# A helical minibinder against a Streptomyces glyoxalase

The target is a glyoxalase from an unclassified Streptomyces, possibly a single domain of the protein. Its site is a stretch of β-strands rich in aromatic and aliphatic side chains, bordered by loops.

Target sequence: MDGRLGDLGEFCWMDIKTRDPRGTAARLSAEFGWEVEGRRVGVRGRAVGGVSDLADPVYPAGTPEHVAYYIAVERVEELVGAAVAGGGRVVVEPFALGGRGRIATLVDPVGAAFSLWEGAEGWGPVEAGVGVPVGMVLGCGRPEEARLFYRDVLGVPLRCAEFRREDVAVPRWEAVVRGVGGDVRFPGG

Starting binder, 63 residues in four helices: SRENERILYAALQGIGAPDSIAAMDDDDDDELARRLAREAVRRAERFLRRLGFDDLSDAIRRA

Predicted starting complex, target first:
Amino acid sequence: MDGRLGDLGEFCWMDIKTRDPRGTAARLSAEFGWEVEGRRVGVRGRAVGGVSDLADPVYPAGTPEHVAYYIAVERVEELVGAAVAGGGRVVVEPFALGGRGRIATLVDPVGAAFSLWEGAEGWGPVEAGVGVPVGMVLGCGRPEEARLFYRDVLGVPLRCAEFRREDVAVPRWEAVVRGVGGDVRFPGG
Amino acid sequence: SRENERILYAALQGIGAPDSIAAMDDDDDDELARRLAREAVRRAERFLRRLGFDDLSDAIRRA
């Protein structure tokens, strides 16, 4: 099976948390040509994620800006069970999103958080071009261990993912986006 | 500390999805999105309490 972003077993969604939704939308449009309408983030007419406003009272003061990434899965509870057995930890136990499926959030054994979405309707086929997410990267201290966790413990292909050895305080997933001057990591440094 | 920063970012990942996913619907149901976000926060704070933090605000202070 050839895996692309948005396919089952691949990353399929991003949630962009910001204190400045309008400024963020302007920067995403200028840098990537992304189309931000309300909370919805589109790339070439396909929804790839959303924007969440940290000014909402549900978020405590001082909540840092961040991006959360989601992997499309068939049965979230099964993967959560496998993850725990293989050294992961549950952050948000699976719960229903009304009629849009179920999500869970976990931490992998190298300390990187990730989310799972059962019933995902995120990325569909998107023609290549400027602004298109083309891959994912995890920078962490033990990239080979991380790679084996996703491929062997969770059984998700992540064919567009790179695992890079980096000495970082917080290991995290980032999208690789085709920019005007080359590929860039999002959110990046 | 690095460990506290990692714990904070893990909890933050756990509260991200419901707002943006709810916005995919044409009916723009802000009340549903807010309810789902509160549920995600409750679950993330349960995780934090197991690790010795009081809540998200405490994790932010200690990171």
């Amino acid at each position: 099976m050839d895996g692309r972003l948005g396919d089952l077993g691949e990353f399929c969604w991003m949630d962009i948390k910001t204190r400045d939704p309008r400024g963020t939308a302007a920067r995403l449009s200028a840098e990537f040509g992304w189309e931000v309408e309300g909370r919805r983030v589109g790339v070439r007419g396909r929804a790839v994620g959303g924007v969440s406003d940290l000014a909402d009272p549900v978020y405590p003061a001082g909540t840092p800006e961040h991006v959360a990434y989601y992997i499309a899965v068939e049965r979230v509870e099964e993967l959560v069970g496998a993850a725990v057995a293989g050294g992961g930890r549950v952050v948000v136990e699976p719960f229903a999103l009304g009629g849009r499926g179920r999500i869970a959030t976990l931490v992998d054994p190298v300390g990187a958080a990730f989310s799972l979405w059962e019933g995902a309707e995120g990325w569909g086929p998107v023609e290549a071009g400027v602004g298109v997410p083309v891959g994912m990267v995890l920078g962490c201290g033990r990239p080979e261990e991380a790679r084996l966790f996703y491929r062997d413990v969770l059984g998700v292909p992540l064919r567009c993912a790179e695992f890079r050895r980096e000495d970082v305080a917080v290991p995290r997933w980032e999208a690789v986006v085709r920019g005007v001057g080359g590929d860039v990591r999002f959110p990046g440094g | 500390s690095r460990e506290n920063e990692r714990i904070l970012y893990a909890a933050l990942q756990g509260i991200g999805a419901p707002d943006s996913i709810a916005a995919m619907d044409d009916d723009d149901d802000d009340e549903l999105a807010r309810r789902l976000a509160r549920e995600a926060v409750r679950r993330a704070e349960r995780f934090l309490r197991r690790l010795g933090f009081d809540d998200l605000s405490d994790a932010i202070r200690r990171a």

All structures and binding effects here come from computation, not experiment. Each candidate is built from, and compared with, the best design so far, called the template. Substitutions always refer to the binder.

## Helix 1 and the surface around target H66

The first candidate is Q13→R + P18→L + R43→T. Q13 rests on target A68 and A113, and P18 grazes target F95 and L97. R43 lies over target V92 and F95 and hydrogen-bonds to the target backbone at E93 and P94. With these substitutions, predicted affinity falls sharply. No reliable bound structure emerges, so the cause cannot be located.

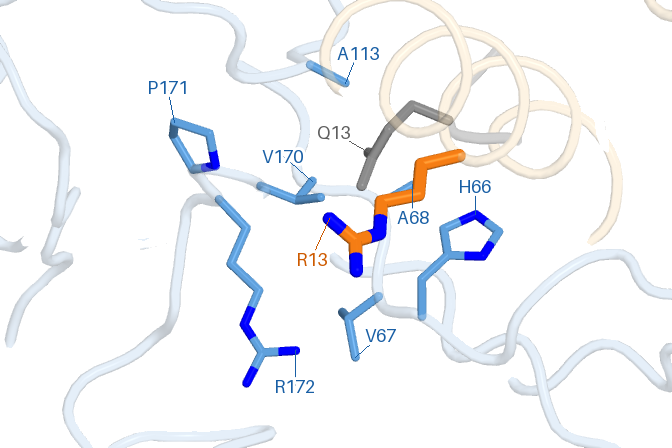
Q13→R near target H66, A68 and A113, with the old side chain gray, the new one orange and target residues blue. Throughout, dashed lines are the polar contacts of just the one model drawn; only those that persist from model to model count as bonds in the text.

A11→E replaces an alanine that just reaches target V91. Its predicted effect is to weaken binding greatly. The glutamate presses against target V91 and V107, while binder R2 loses its salt bridge to target D167. A charge probably sits poorly against two valines and shifts helix 1.

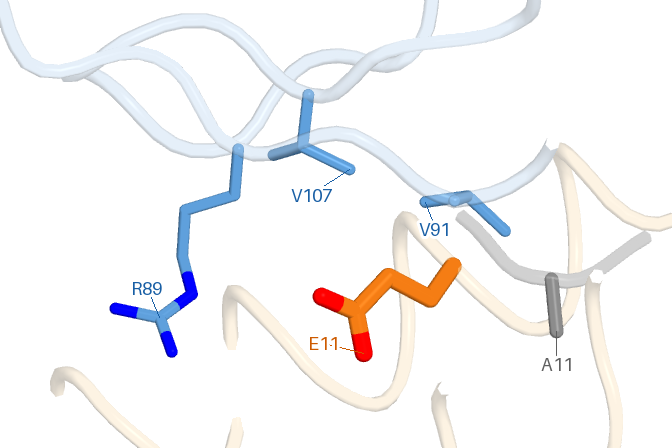
A11→E beside target R89, V91 and V107.

L12→K changes a leucine nestled against target T63, P64 and H66. Modelled binding drops. Lysine keeps only the P64 contact, suggesting that a flexible, charged chain fills this niche less well than leucine.

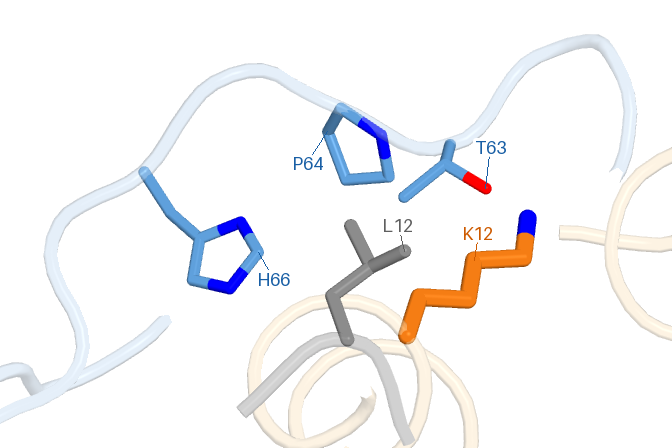
L12→K with target T63, P64 and H66.

Next comes Q13→D + L32→E + E39→Q. Q13 touches target A68 and A113, L32 has no steady partner, and E39 lies on target F95. Predicted binding is enhanced, and this candidate becomes the template. D13 keeps both alanine contacts and adds a hydrogen bond to target H66, E32 brushes target G98, and Q39 stays on F95. A short carboxylate plausibly suits the histidine, though the gain cannot be assigned to one substitution.

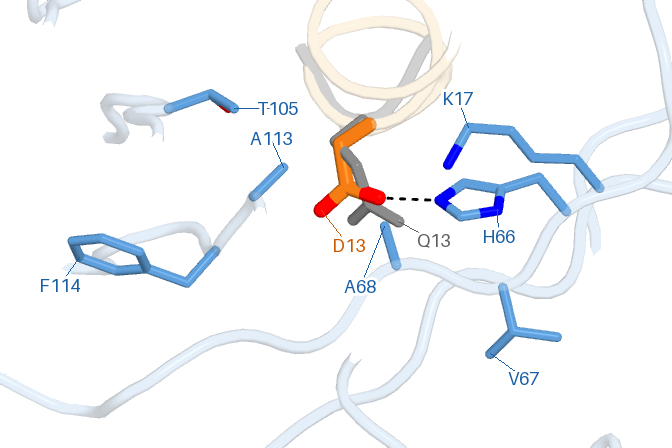
Q13→D among target K17, H66, A68 and A113.

R6→K + D13→E + L56→F alters the arginine on target A169, V170 and P171, the aspartate bonded to target H66, and a helix 4 leucine on target P60. The binder is predicted to be on par with the template, which stays. K6 loses the hydrogen bond to A169 but keeps the packing, and F56 still covers P60. The longer E13 trades H66 for hydrogen bonds to target Y69 and S115, so gains and losses may cancel.

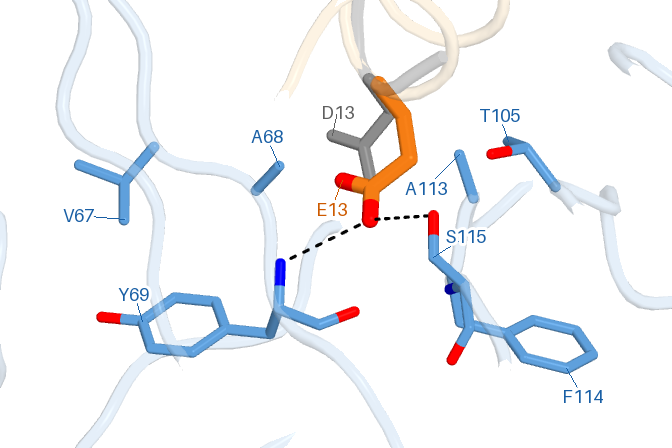
D13→E with target A68, Y69, A113 and S115.

## The aromatic patches at target W13 and F95

In M24→F + R43→K + L56→P, the methionine contacts target W13, R40, W117 and E121. R43 covers target V92 and F95 and bonds to the backbone of target E93, while L56 meets target P60. Binding would probably be severely compromised. F24 gives up W117 and E121, and K43 loses the hydrogen bond. P56 still touches P60, but proline may distort helix 4. Any of the three could be responsible.

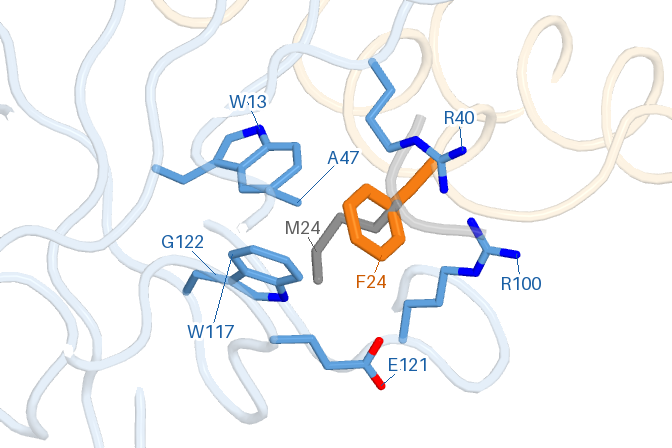
M24→F near target W13, R40, A47 and W117.

A40→E changes a helix 3 alanine facing target F95. Affinity is expected to increase, and the substitution enters the template. E40 still lies on F95, while binder L8 gains contact with target P64 and binder I21 with target I103. With no new salt bridge from the glutamate, the contacts leave the gain largely unexplained, although the binder may seat better overall.

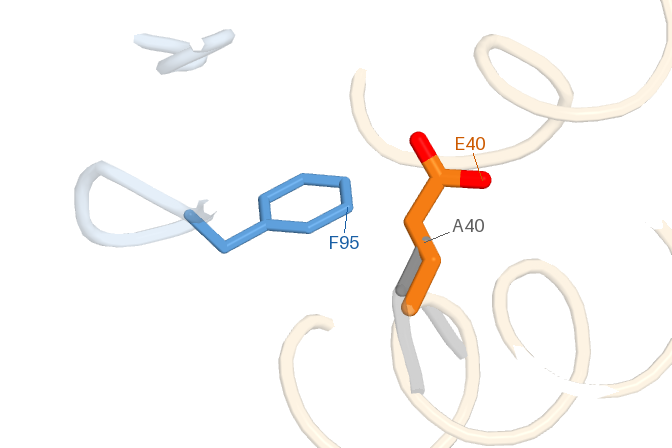
A40→E against target F95.

## Helices 1 and 4 along the target's loops

R6→H + L12→I + L51→W replaces residues that touch target P171, pack against target P64 and H66, and graze target R89, respectively. In the model, this weakens binding substantially. H6 moves to target V107, G111 and V170, I12 leaves P64, and W51 settles on R89. The salt bridge from binder R2 to target D167 disappears, suggesting a displaced helix 1.

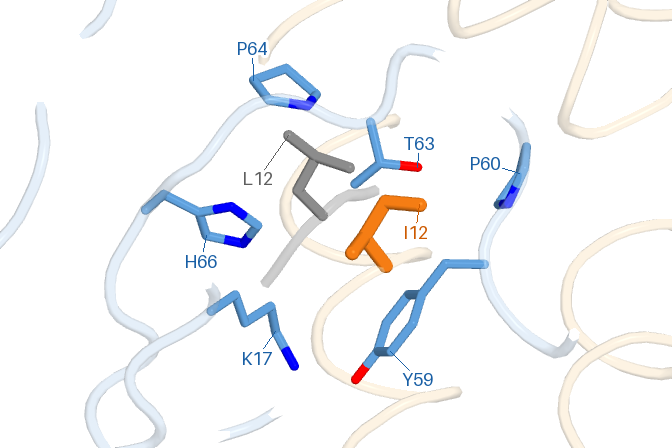
L12→I among target K17, Y59, T63, P64 and H66.

R6→L + D13→E + G14→L again changes the residues on target P171 and H66, along with a glycine close to target V91, V92 and T105. Computed binding drops steeply. L14 packs against all three neighbors, but L6 leaves P171 and the salt bridge to target D167 breaks. Since E13 was tolerated earlier, crowding at position 14 or the lost positive charge at position 6 seems the likelier cause.

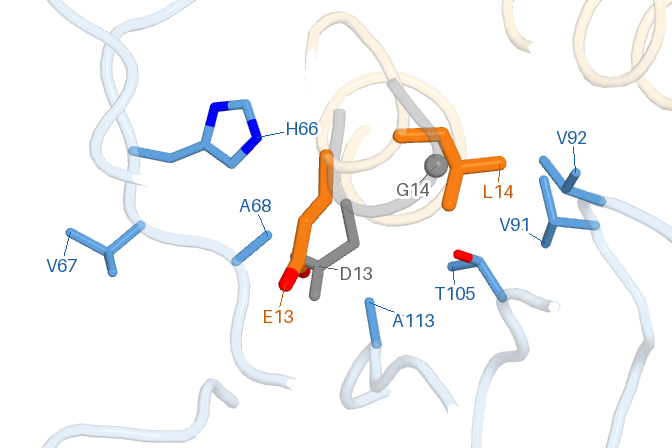
D13→E and G14→L with target H66, A68, V91, V92 and T105.

In E5→M + R6→D + D25→N, the original residues rest on target V170, rest on target P171 and form a salt bridge with target R100, respectively. Predicted binding is greatly reduced. M5 stays on V170, D6 shifts to target V107 and G111, and neutral N25 hardly reaches R100. Binder R2 also parts from target D167, so two lost ion pairs may contribute.

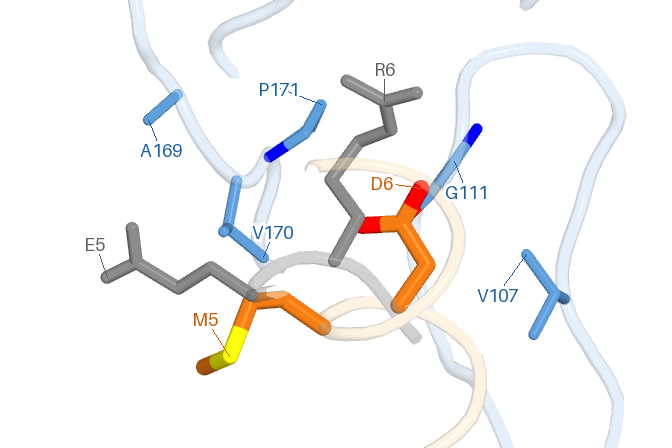
R6→D and E5→M near target V107, G111, V170 and P171.

L56→R puts a charge in place of the leucine on target P60. The result is predicted to be far inferior to the template, with no dependable binding mode. Phenylalanine was tolerated here, so this spot probably needs a hydrophobic side chain that also supports the helix.

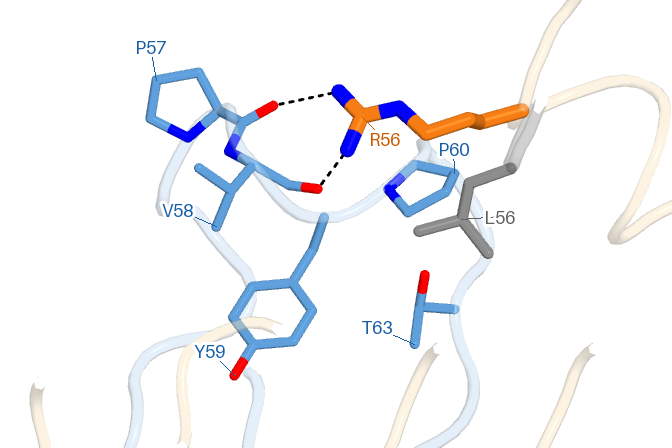
L56→R beside target V58, Y59 and P60.

## Helix 2 on the target's strands

I21→S shrinks a residue enclosed by target W13, L97, R100, I103 and W117. Modelled binding is badly compromised. Serine only skims target G50 and R100, presumably leaving a largely hydrophobic pocket unfilled.

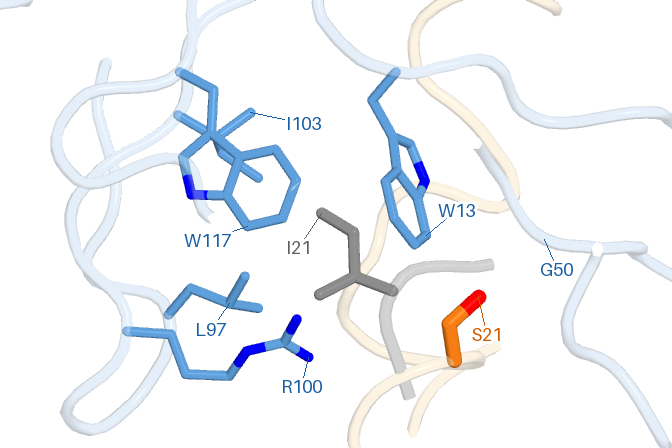
I21→S amid target W13, L97, R100, I103 and W117.

I15→W + S20→W + R50→F introduces three aromatics. I15 contacts target K17 and Y59, S20 bonds to target W13 beside target D15 and G50, and R50 bonds to the backbone of target V90. Affinity is expected to fall sharply. The model finds no convincing complex. Tryptophan may be too large for the serine's space, but that substitution is not tested alone.

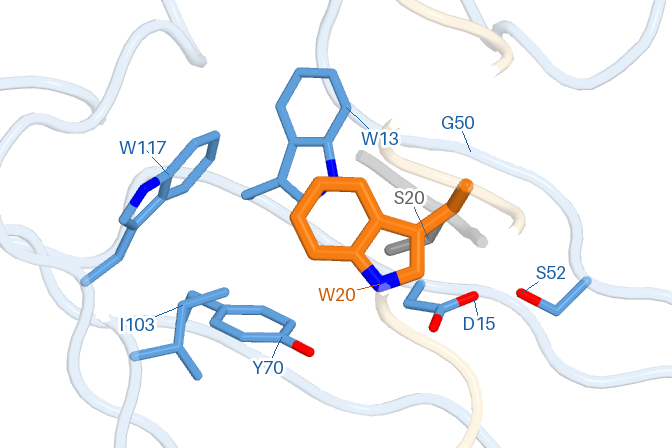
S20→W with target W13, D15, G50 and Y70.

A17→Y + A23→T + R38→Y replaces an alanine on target Y70 and I103, another on target R39 and R40, and an arginine on target V58. The computed effect is weaker binding. Y17 makes new contacts, including target D15, R39 and S52, while T23 sits loosely and Y38 stays on V58. Binder G16 and D19 lose their hold on S52, so the tyrosine may gain contacts at its neighbors' expense.

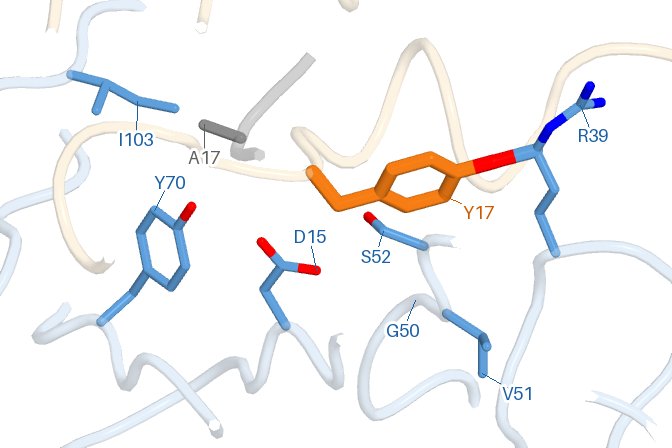
A17→Y among target D15, R39, S52 and Y70.

## Helix 3 and the edges of the site

E5→A + L36→V + F47→W changes residues lying on target V170, L97 and V91, respectively. Predicted binding drops. W47 keeps V91 and adds a hydrogen bond to the backbone of target V90, but the shorter A5 and V36 largely lose their partners. The lost packing may outweigh the new bond.

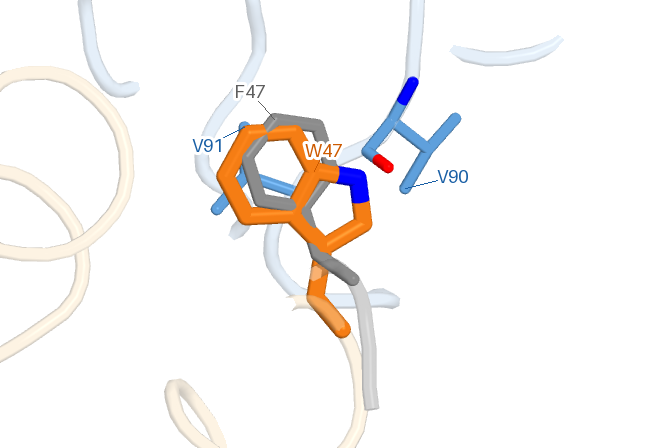
F47→W beside target V90 and V91.

R2→H + E5→F + E40→V alters the arginine paired with target D167 and the glutamates on target V170 and F95. Binding is markedly reduced in the prediction. H2 loses the salt bridge and F5 scarcely meets V170, although V40 adds contact with target V92. The missing ion pair is a plausible cause, but the loss of E40 could also matter.

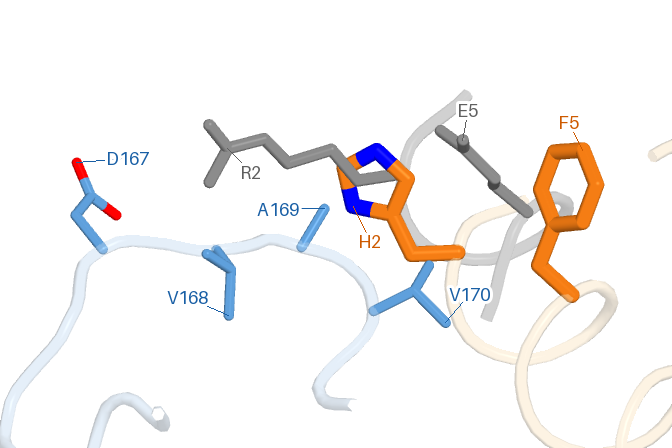
R2→H and E5→F along target D167, A169 and V170.

## What the target wants

The best design carries Q13→D + L32→E + E39→Q + A40→E and is predicted to bind far better than the starting binder.

Final sequence: SRENERILYAALDGIGAPDSIAAMDDDDDDEEARRLARQEVRRAERFLRRLGFDDLSDAIRRA

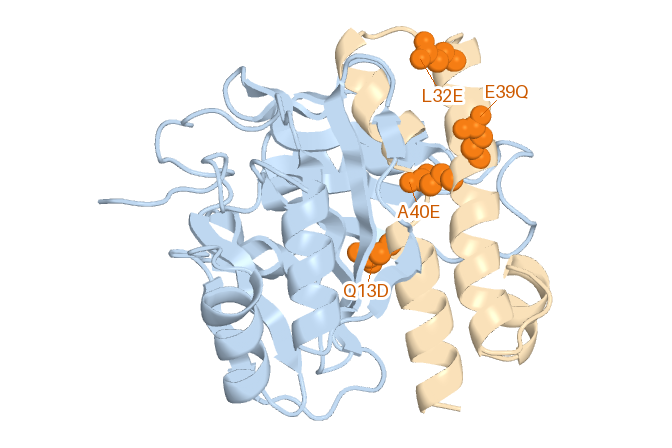
The final complex, with the target pale blue, the binder pale orange and the substituted side chains as orange spheres.

The predictions favor hydrophobic anchors at three binder positions: I21 in the pocket lined by target W13 and W117, L12 against target P64 and H66, and leucine or phenylalanine at 56 on target P60. Single substitutions also support glutamate at binder position 40, by target F95, and alanine over glutamate at 11.

Evidence from combined substitutions is less certain. It favors an acid at binder position 13 near target H66, a basic residue at 6, and small residues at 14, 17 and 20. It also supports keeping binder M24, L36 and R43, along with the salt bridges from binder R2 to target D167 and binder D25 to target R100.

The changes to avoid, by these predictions, are charged or small polar residues at the anchors and added bulk where the helices already lie close to the target. A side chain that gains contacts may still lower predicted affinity if it displaces its neighbors.